The target was ferrous iron transport protein A, a small protein associated with bacterial iron uptake.

Target sequence: MRLCEVEPGRSVRVKRITGGPVGRFMEMGLLPGTEVKVVKRAPLGDPIEVIVRGYRLSLRLEEAKYLEVE

The binder was an antibody Fv, with its heavy chain (HC) and light chain (LC) each numbered sequentially rather than by an antibody scheme.

Starting design: VH: QVQLVQSGAEVKKPGASVKVSCKASGYTFTKYFISWVRQAPGQGIEWMGWIYPKSDSPNYAQKVQGRVTMTTDRSTSTAYMDLRSLRSDDTAVYYCARTAFLSVSDSNKHLGIDVWGQGTTVTVSS VL: DVVMTQSPLSLPVTLGQPASISCRSSQSLVHSGGNSYVNWFQQRPGQSPRRLIYKTSNRASGVPDRFSGSGSGTDFTLKISRVEAEDVGFYYCMQYDMGPLTFGGGTKVEIK

The site on the target ran from a strand (Lys15 to Ile17) through a glycine-rich loop (Thr18 to Pro21) into a helix bearing Val22, Gly23, Met26 and Glu27, and on to a loop containing Gly29, Leu31 and Pro32. All structures and binding outcomes here were predicted by computation, and none was measured. Each mutant was built on the best design so far and compared with it.

The first swap was LC G33D, at a CDR-L1 glycine with no steady target contact. The variant was predicted to bind the target far worse. It could not be placed confidently, and the contacts did not explain the loss, though aspartate adds charge and restricts a backbone that glycine leaves flexible.

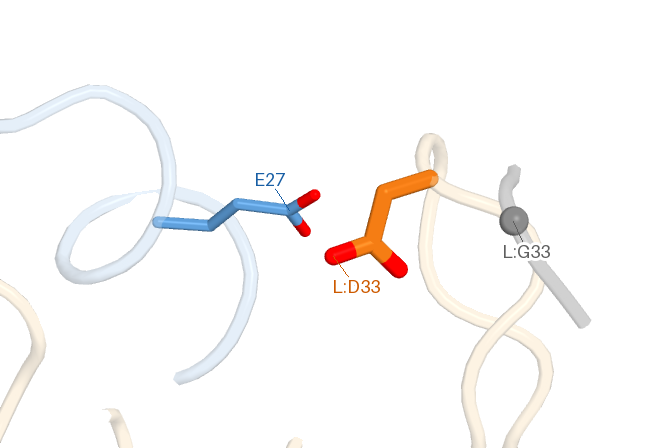
LC G33D is laid onto the earlier design's pose near target Glu27, with the old residue gray, the new one orange and the target blue. These views use one predicted model apiece and draw its polar contacts as dashes; some don't hold up in repeat predictions, and the text doesn't count them.

In LC Y37H/M98Y, the outgoing tyrosine had rested on target Gly23 and hydrogen-bonded to Glu27, while the methionine lay against target Gly20 and Pro21. With these swaps, recognition of the target was expected to deteriorate. No reliable pose emerged. Histidine may have fallen short of the glutamate, or a rigid ring may have suited the loop poorly, but the effects could not be separated.

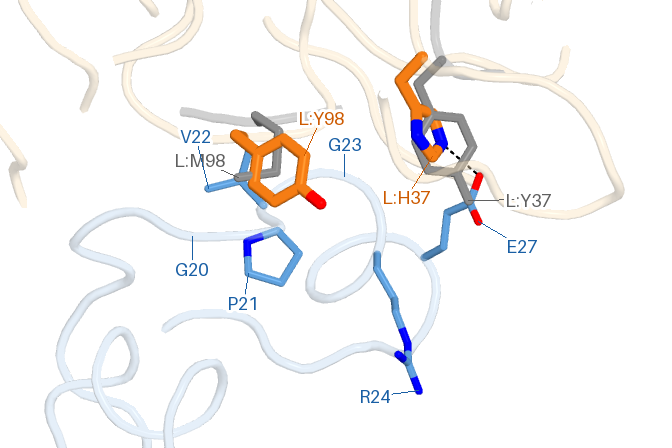
LC Y37H/M98Y is shown with target Gly20 to Arg24 and Glu27.

The binder was altered by LC M98N alone, replacing the methionine that covered target Gly20 and Pro21. Its predicted grip was greatly loosened. The binding geometry became uncertain. A short, polar amide was probably a poor substitute for a flexible, nonpolar chain lying along glycine and proline.

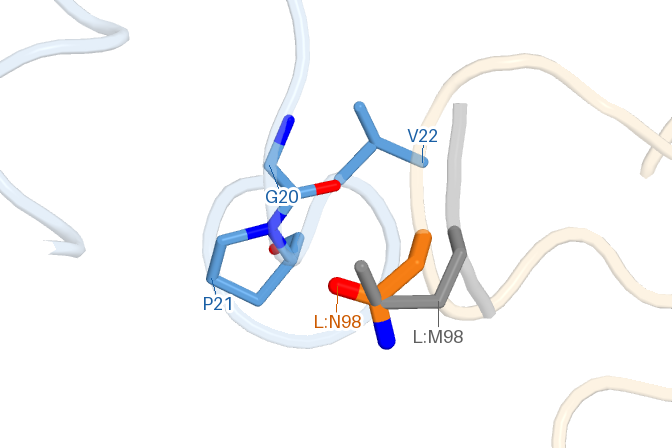
LC M98N is shown with target Gly20, Pro21 and Val22.

Next under evaluation was HC Y52L/S57D, in CDR-H2. The tyrosine had leaned on target Pro32, and the serine had hydrogen-bonded to the backbone of target Lys15. The mutant was modelled as a far looser binder than the best design so far. It had no dependable pose. Loss of either the ring against proline or the serine hydroxyl could have been responsible.

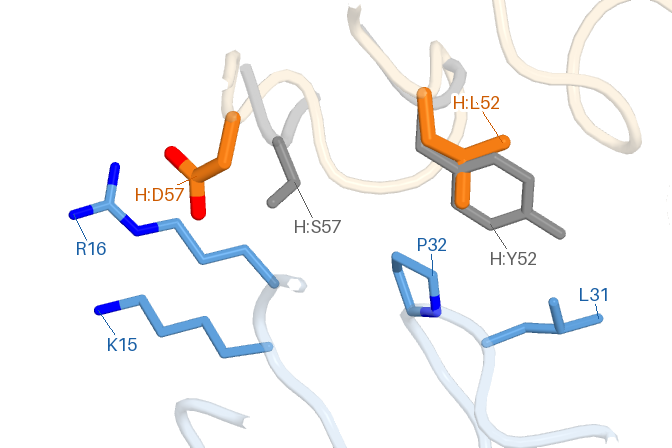
HC Y52L/S57D is shown with target Lys15, Arg16, Leu31 and Pro32.

HC Y52Q/T99A changed the same tyrosine over target Pro32, along with a CDR-H3 threonine that made no lasting contact. This variant was predicted to bind far worse. Its placement was also unresolved. Both replacements of HC Tyr52 were consistent with a preference for an aromatic face on proline, although neither was tried alone.

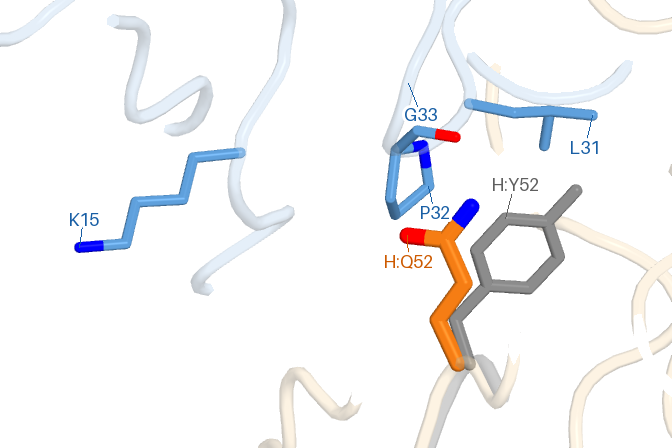
HC Y52Q is laid onto the earlier design's pose, with target Lys15, Leu31, Pro32 and Gly33.

HC P58T replaced a CDR-H2 proline whose backbone hydrogen-bonded to target Arg16. With this swap, recognition was expected to improve, and the mutant became the best design so far. The threonine only grazed Arg16, so the contacts did not account for the gain. Releasing proline's backbone constraint may have let the loop settle more comfortably.

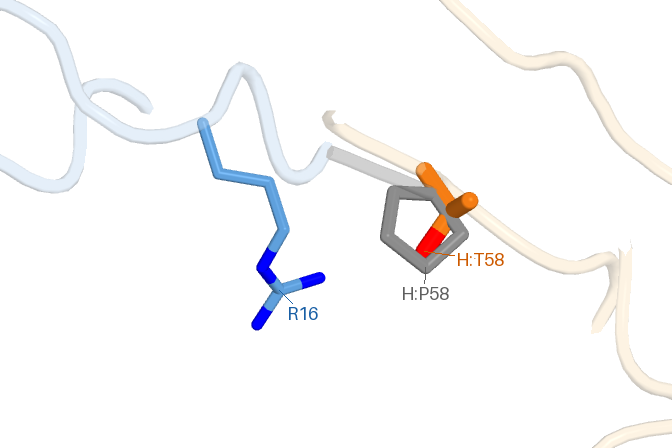
HC P58T is shown with target Arg16.

The binder, now carrying HC Thr58, was altered by HC N108R at a CDR-H3 position with no regular target contact. Its computed grip stayed about as it was, and the swap was not kept. Arginine found no steady partner either, which presumably left its positive charge with little to contribute.

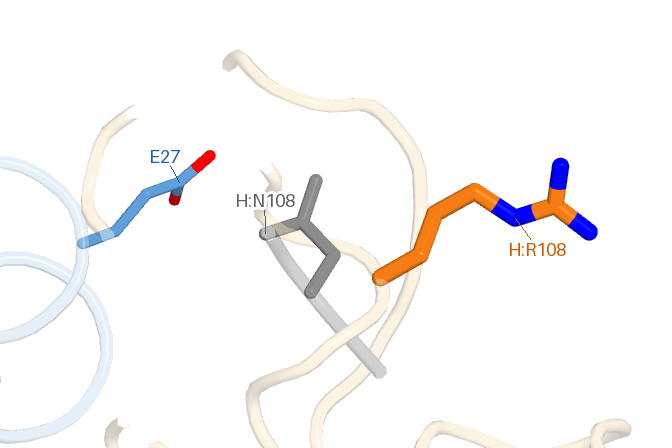
HC N108R is shown with target Glu27.

The pair evaluated next was HC S57V/LC G33D. The serine bonded to the target Lys15 backbone and by now also touched Pro32, while the glycine still had no stable contact. The mutant was predicted to be a far looser binder than the best design so far. No trustworthy pose was found. Valine lacks the serine's hydroxyl, but LC G33D had been very costly alone, so the valine's share was unknown.

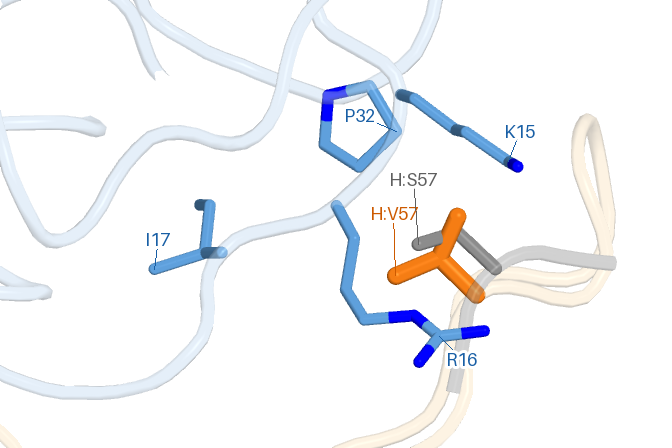
HC S57V is shown with target Lys15, Arg16, Ile17 and Pro32.

HC N59G/LC G99L replaced an asparagine resting on target Thr18 and a CDR-L3 glycine joined to target Gly20 by a hydrogen bond between backbones. The variant was predicted to bind better, and both swaps were carried forward. HC Gly59 only brushed target Ile17. LC Leu99 kept the backbone bond and nestled against target Ile17, Gly19 and Val22. Covering this nonpolar patch was a plausible source of the gain, though neither swap was isolated.

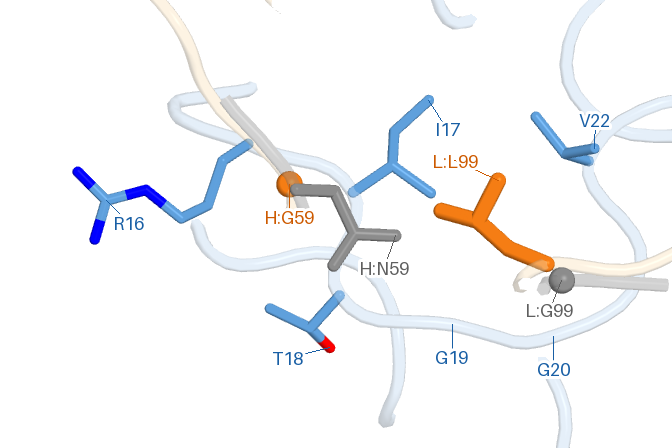
HC N59G/LC G99L is shown with target Arg16 to Gly20 and Val22.

HC S57V/LC M98W removed the serine that engaged target Lys15 and Pro32 and the methionine over target Gly20 and Pro21. With both swaps made, recognition was expected to deteriorate sharply. The complex could not be modelled with confidence. A missing hydrogen bond, a bulky indole crowding the target loop, or both might have been the cause.

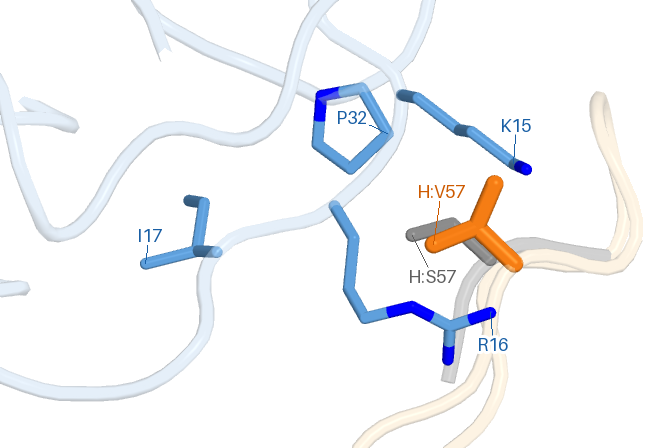
HC S57V is drawn beside target Lys15 to Ile17 and Pro32.

The binder was altered by LC G33D/D97S. The glycine had no steady partner, whereas the aspartate's backbone bonded to the backbones of target Val22 and Gly23. The modelled grip was greatly loosened. LC Ser97 retained the bond to Val22 but not to Gly23, and LC Asp33 sat close to the like charge of target Glu27. Such repulsion would fit every mutant containing LC G33D, and it left the serine's own effect uncertain.

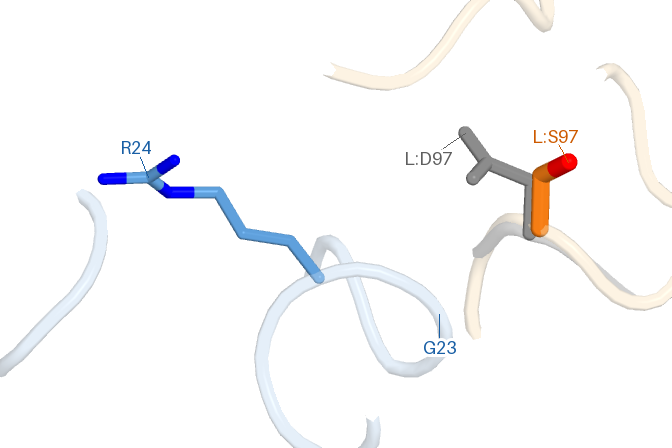
LC D97S is shown with target Gly23 and Arg24.

It was HC F101N that was evaluated next, at a CDR-H3 phenylalanine pressed against target Met26. The mutant was computed to be a far looser binder than the best design so far. Asparagine scarcely reached the methionine. Aromatic rings pair well with methionine's polarizable, sulfur-containing side chain, and this lone swap suggested that the target needed broad nonpolar cover here.

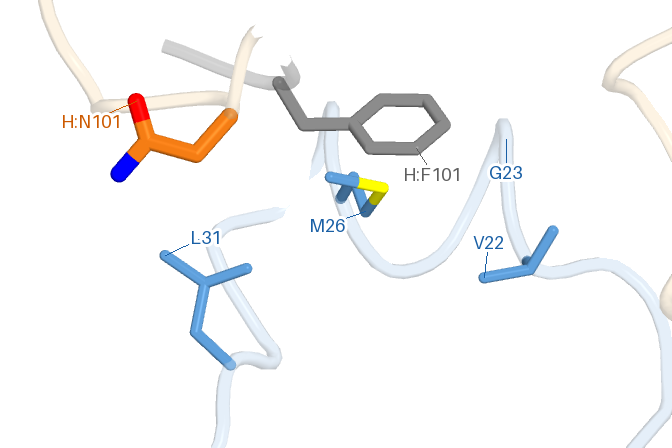
HC F101N is shown with target Val22, Gly23, Met26 and Leu31.

HC S57V/S103E changed the serine at target Lys15 and Pro32 together with a CDR-H3 serine lacking consistent contacts. The variant was predicted to bind far worse. It gave no convincing pose. Every mutant that replaced HC Ser57 had fared badly, which pointed to its small size and hydrogen-bonding hydroxyl, but each had also carried a second swap.

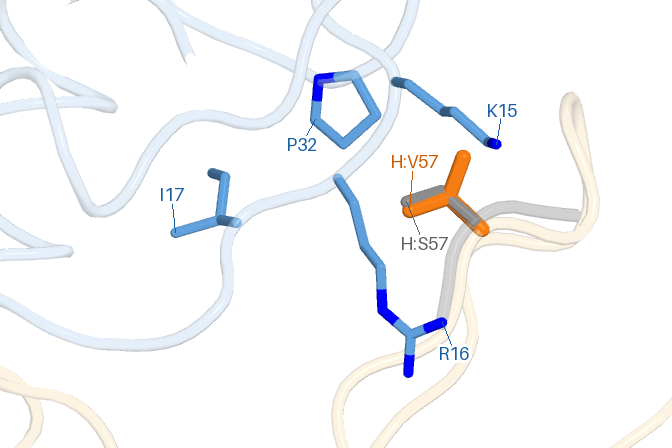
HC S57V is shown alongside target Lys15, Arg16, Ile17 and Pro32.

In LC S32N/L99D, the original serine skimmed target Glu27, and the leucine lay against target Ile17, Gly19 and Val22 while bonding through its backbone to Gly20. With these swaps, recognition was expected to deteriorate. LC Asn32 touched Glu27 just as lightly. LC Asp99 kept Gly19 and the backbone bond but lost Ile17 and Val22, so a charged group on a nonpolar patch seemed the likelier cause.

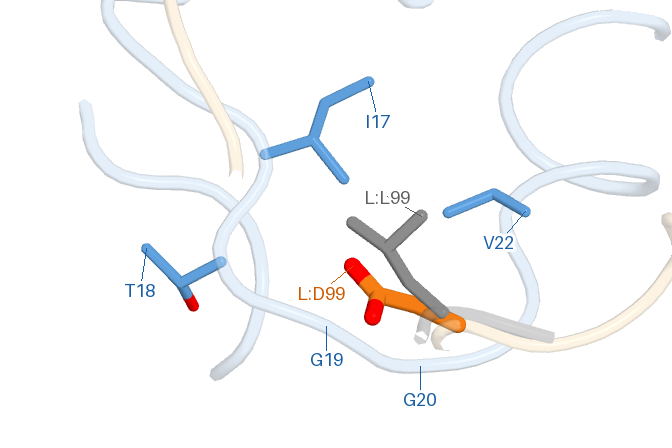
LC L99D is shown with target Ile17 to Gly20 and Val22.

The binder was altered by LC Y96A/L99Y, replacing a tyrosine in faint contact with target Val22 and Gly23 and the leucine over target Ile17, Gly19 and Val22. Its predicted grip remained about the same, and the swaps were not adopted. LC Ala96 kept the faint contacts. LC Tyr99 held the Gly20 bond and met target Thr18, Gly19 and Val22. Elsewhere, HC Leu111 gained contact with target Val22, and HC His110 lost contact with target Met26. The patch apparently accepted another large side chain, though gains and losses may have cancelled.

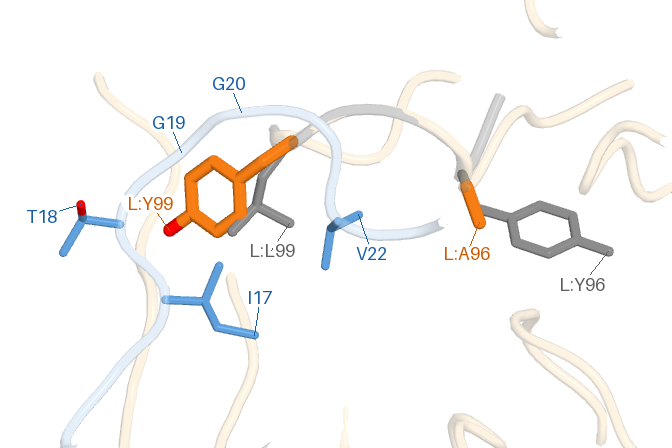
LC Y96A/L99Y is shown with target Ile17 to Gly20 and Val22.

Evaluation moved to HC N108S/LC L99I. The asparagine had no persistent contact, and the leucine covered target Ile17, Gly19 and Val22. The mutant was modelled as a far looser binder than the best design so far. HC Ser108 stayed unengaged, while LC Ile99 preserved the other contacts, including the Gly20 bond, but lost Ile17. Since HC position 108 had tolerated arginine, suspicion fell on isoleucine's branching near the backbone. Losing Ile17 was not a full explanation, because the tyrosine mutant had lost it too while gaining other contacts.

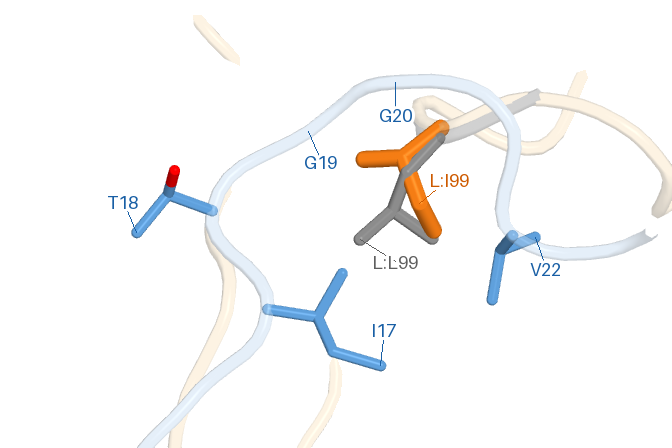
LC L99I is shown with target Ile17 to Gly20 and Val22.

HC S103A/LC L99G changed a serine with no steady target contact and returned the leucine over target Ile17, Gly19 and Val22 to glycine. The variant was predicted to bind far worse. No reliable pose remained. Removing the leucine side chain probably uncovered the patch, now without HC Asn59 to touch neighbouring target Thr18, although the alanine could have contributed.

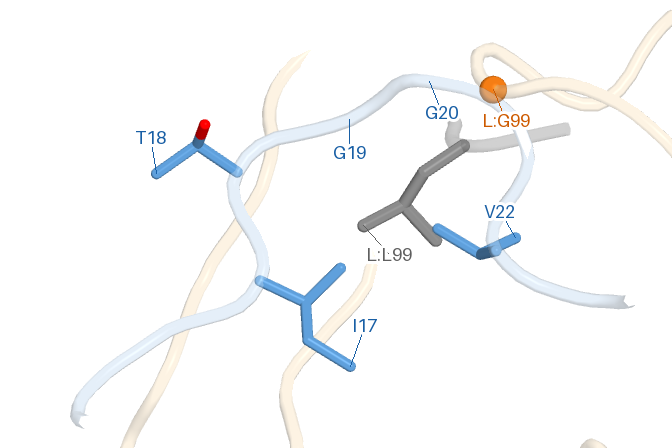
LC L99G is shown with target Ile17 to Gly20 and Val22.

LC H31D replaced a CDR-L1 histidine that lay against target Glu27 and hydrogen-bonded to it. With this swap, recognition was expected to deteriorate severely. The aspartate made no sustained target contact. The likely reason was that a hydrogen-bond donor had become a negative charge near the glutamate, echoing LC G33D.

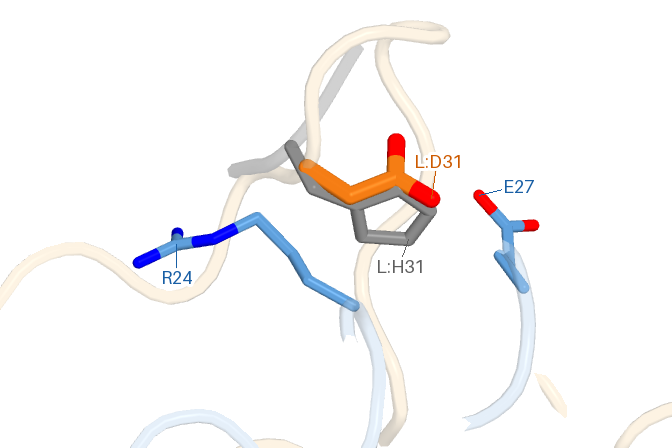
LC H31D is shown with target Arg24 and Glu27.

The best design overall carried HC P58T/N59G and LC G99L. It was predicted to bind far better than the starting design, with a confidently modelled interface.

Final design: VH: QVQLVQSGAEVKKPGASVKVSCKASGYTFTKYFISWVRQAPGQGIEWMGWIYPKSDSTGYAQKVQGRVTMTTDRSTSTAYMDLRSLRSDDTAVYYCARTAFLSVSDSNKHLGIDVWGQGTTVTVSS VL: DVVMTQSPLSLPVTLGQPASISCRSSQSLVHSGGNSYVNWFQQRPGQSPRRLIYKTSNRASGVPDRFSGSGSGTDFTLKISRVEAEDVGFYYCMQYDMLPLTFGGGTKVEIK

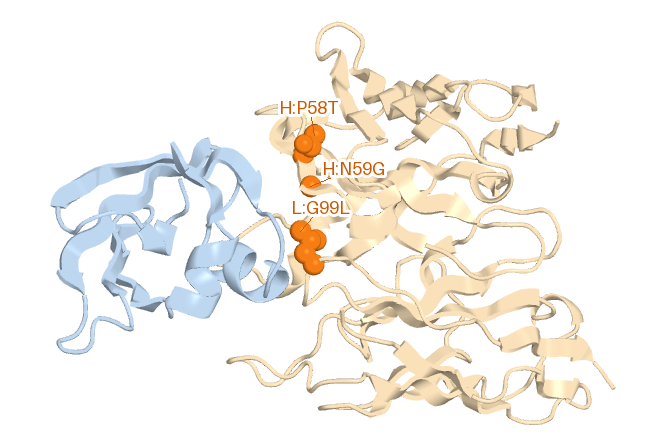
The whole final complex is shown with the target pale blue, the binder pale orange and the side chains that differ from the start as orange spheres.

The predictions favored nonpolar cover across most of this site. Target Met26 was met by HC Phe33, Phe101 and His110, target Val22 by HC Trp50, and target Gly20 and Pro21 by LC Met98. Single swaps supported an aromatic ring at HC 101 and a long nonpolar chain at LC 98 over a small amide. Paired swaps suggested an aromatic at HC 52 against target Leu31 and Pro32, and leucine at LC 99 over target Ile17, Gly19 and Val22, with tyrosine a possible alternative. Threonine was favored over proline at HC 58, while glycine at HC 59 was never assessed as a lone swap.

Among polar contacts, the predictions favored keeping the donors LC His31 and Tyr37 at target Glu27, the small hydroxyl of HC Ser57 at the target Lys15 backbone, and the backbone bonds from LC Asp97 and Leu99 to the target's loop and helix. Of these residues, only LC His31 was changed alone. The clearest things to avoid were negative charge at LC 31 or 33, near target Glu27, and short polar side chains at HC 101 or LC 98. With less certainty, the predictions also disfavored glycine, aspartate and isoleucine at LC 99.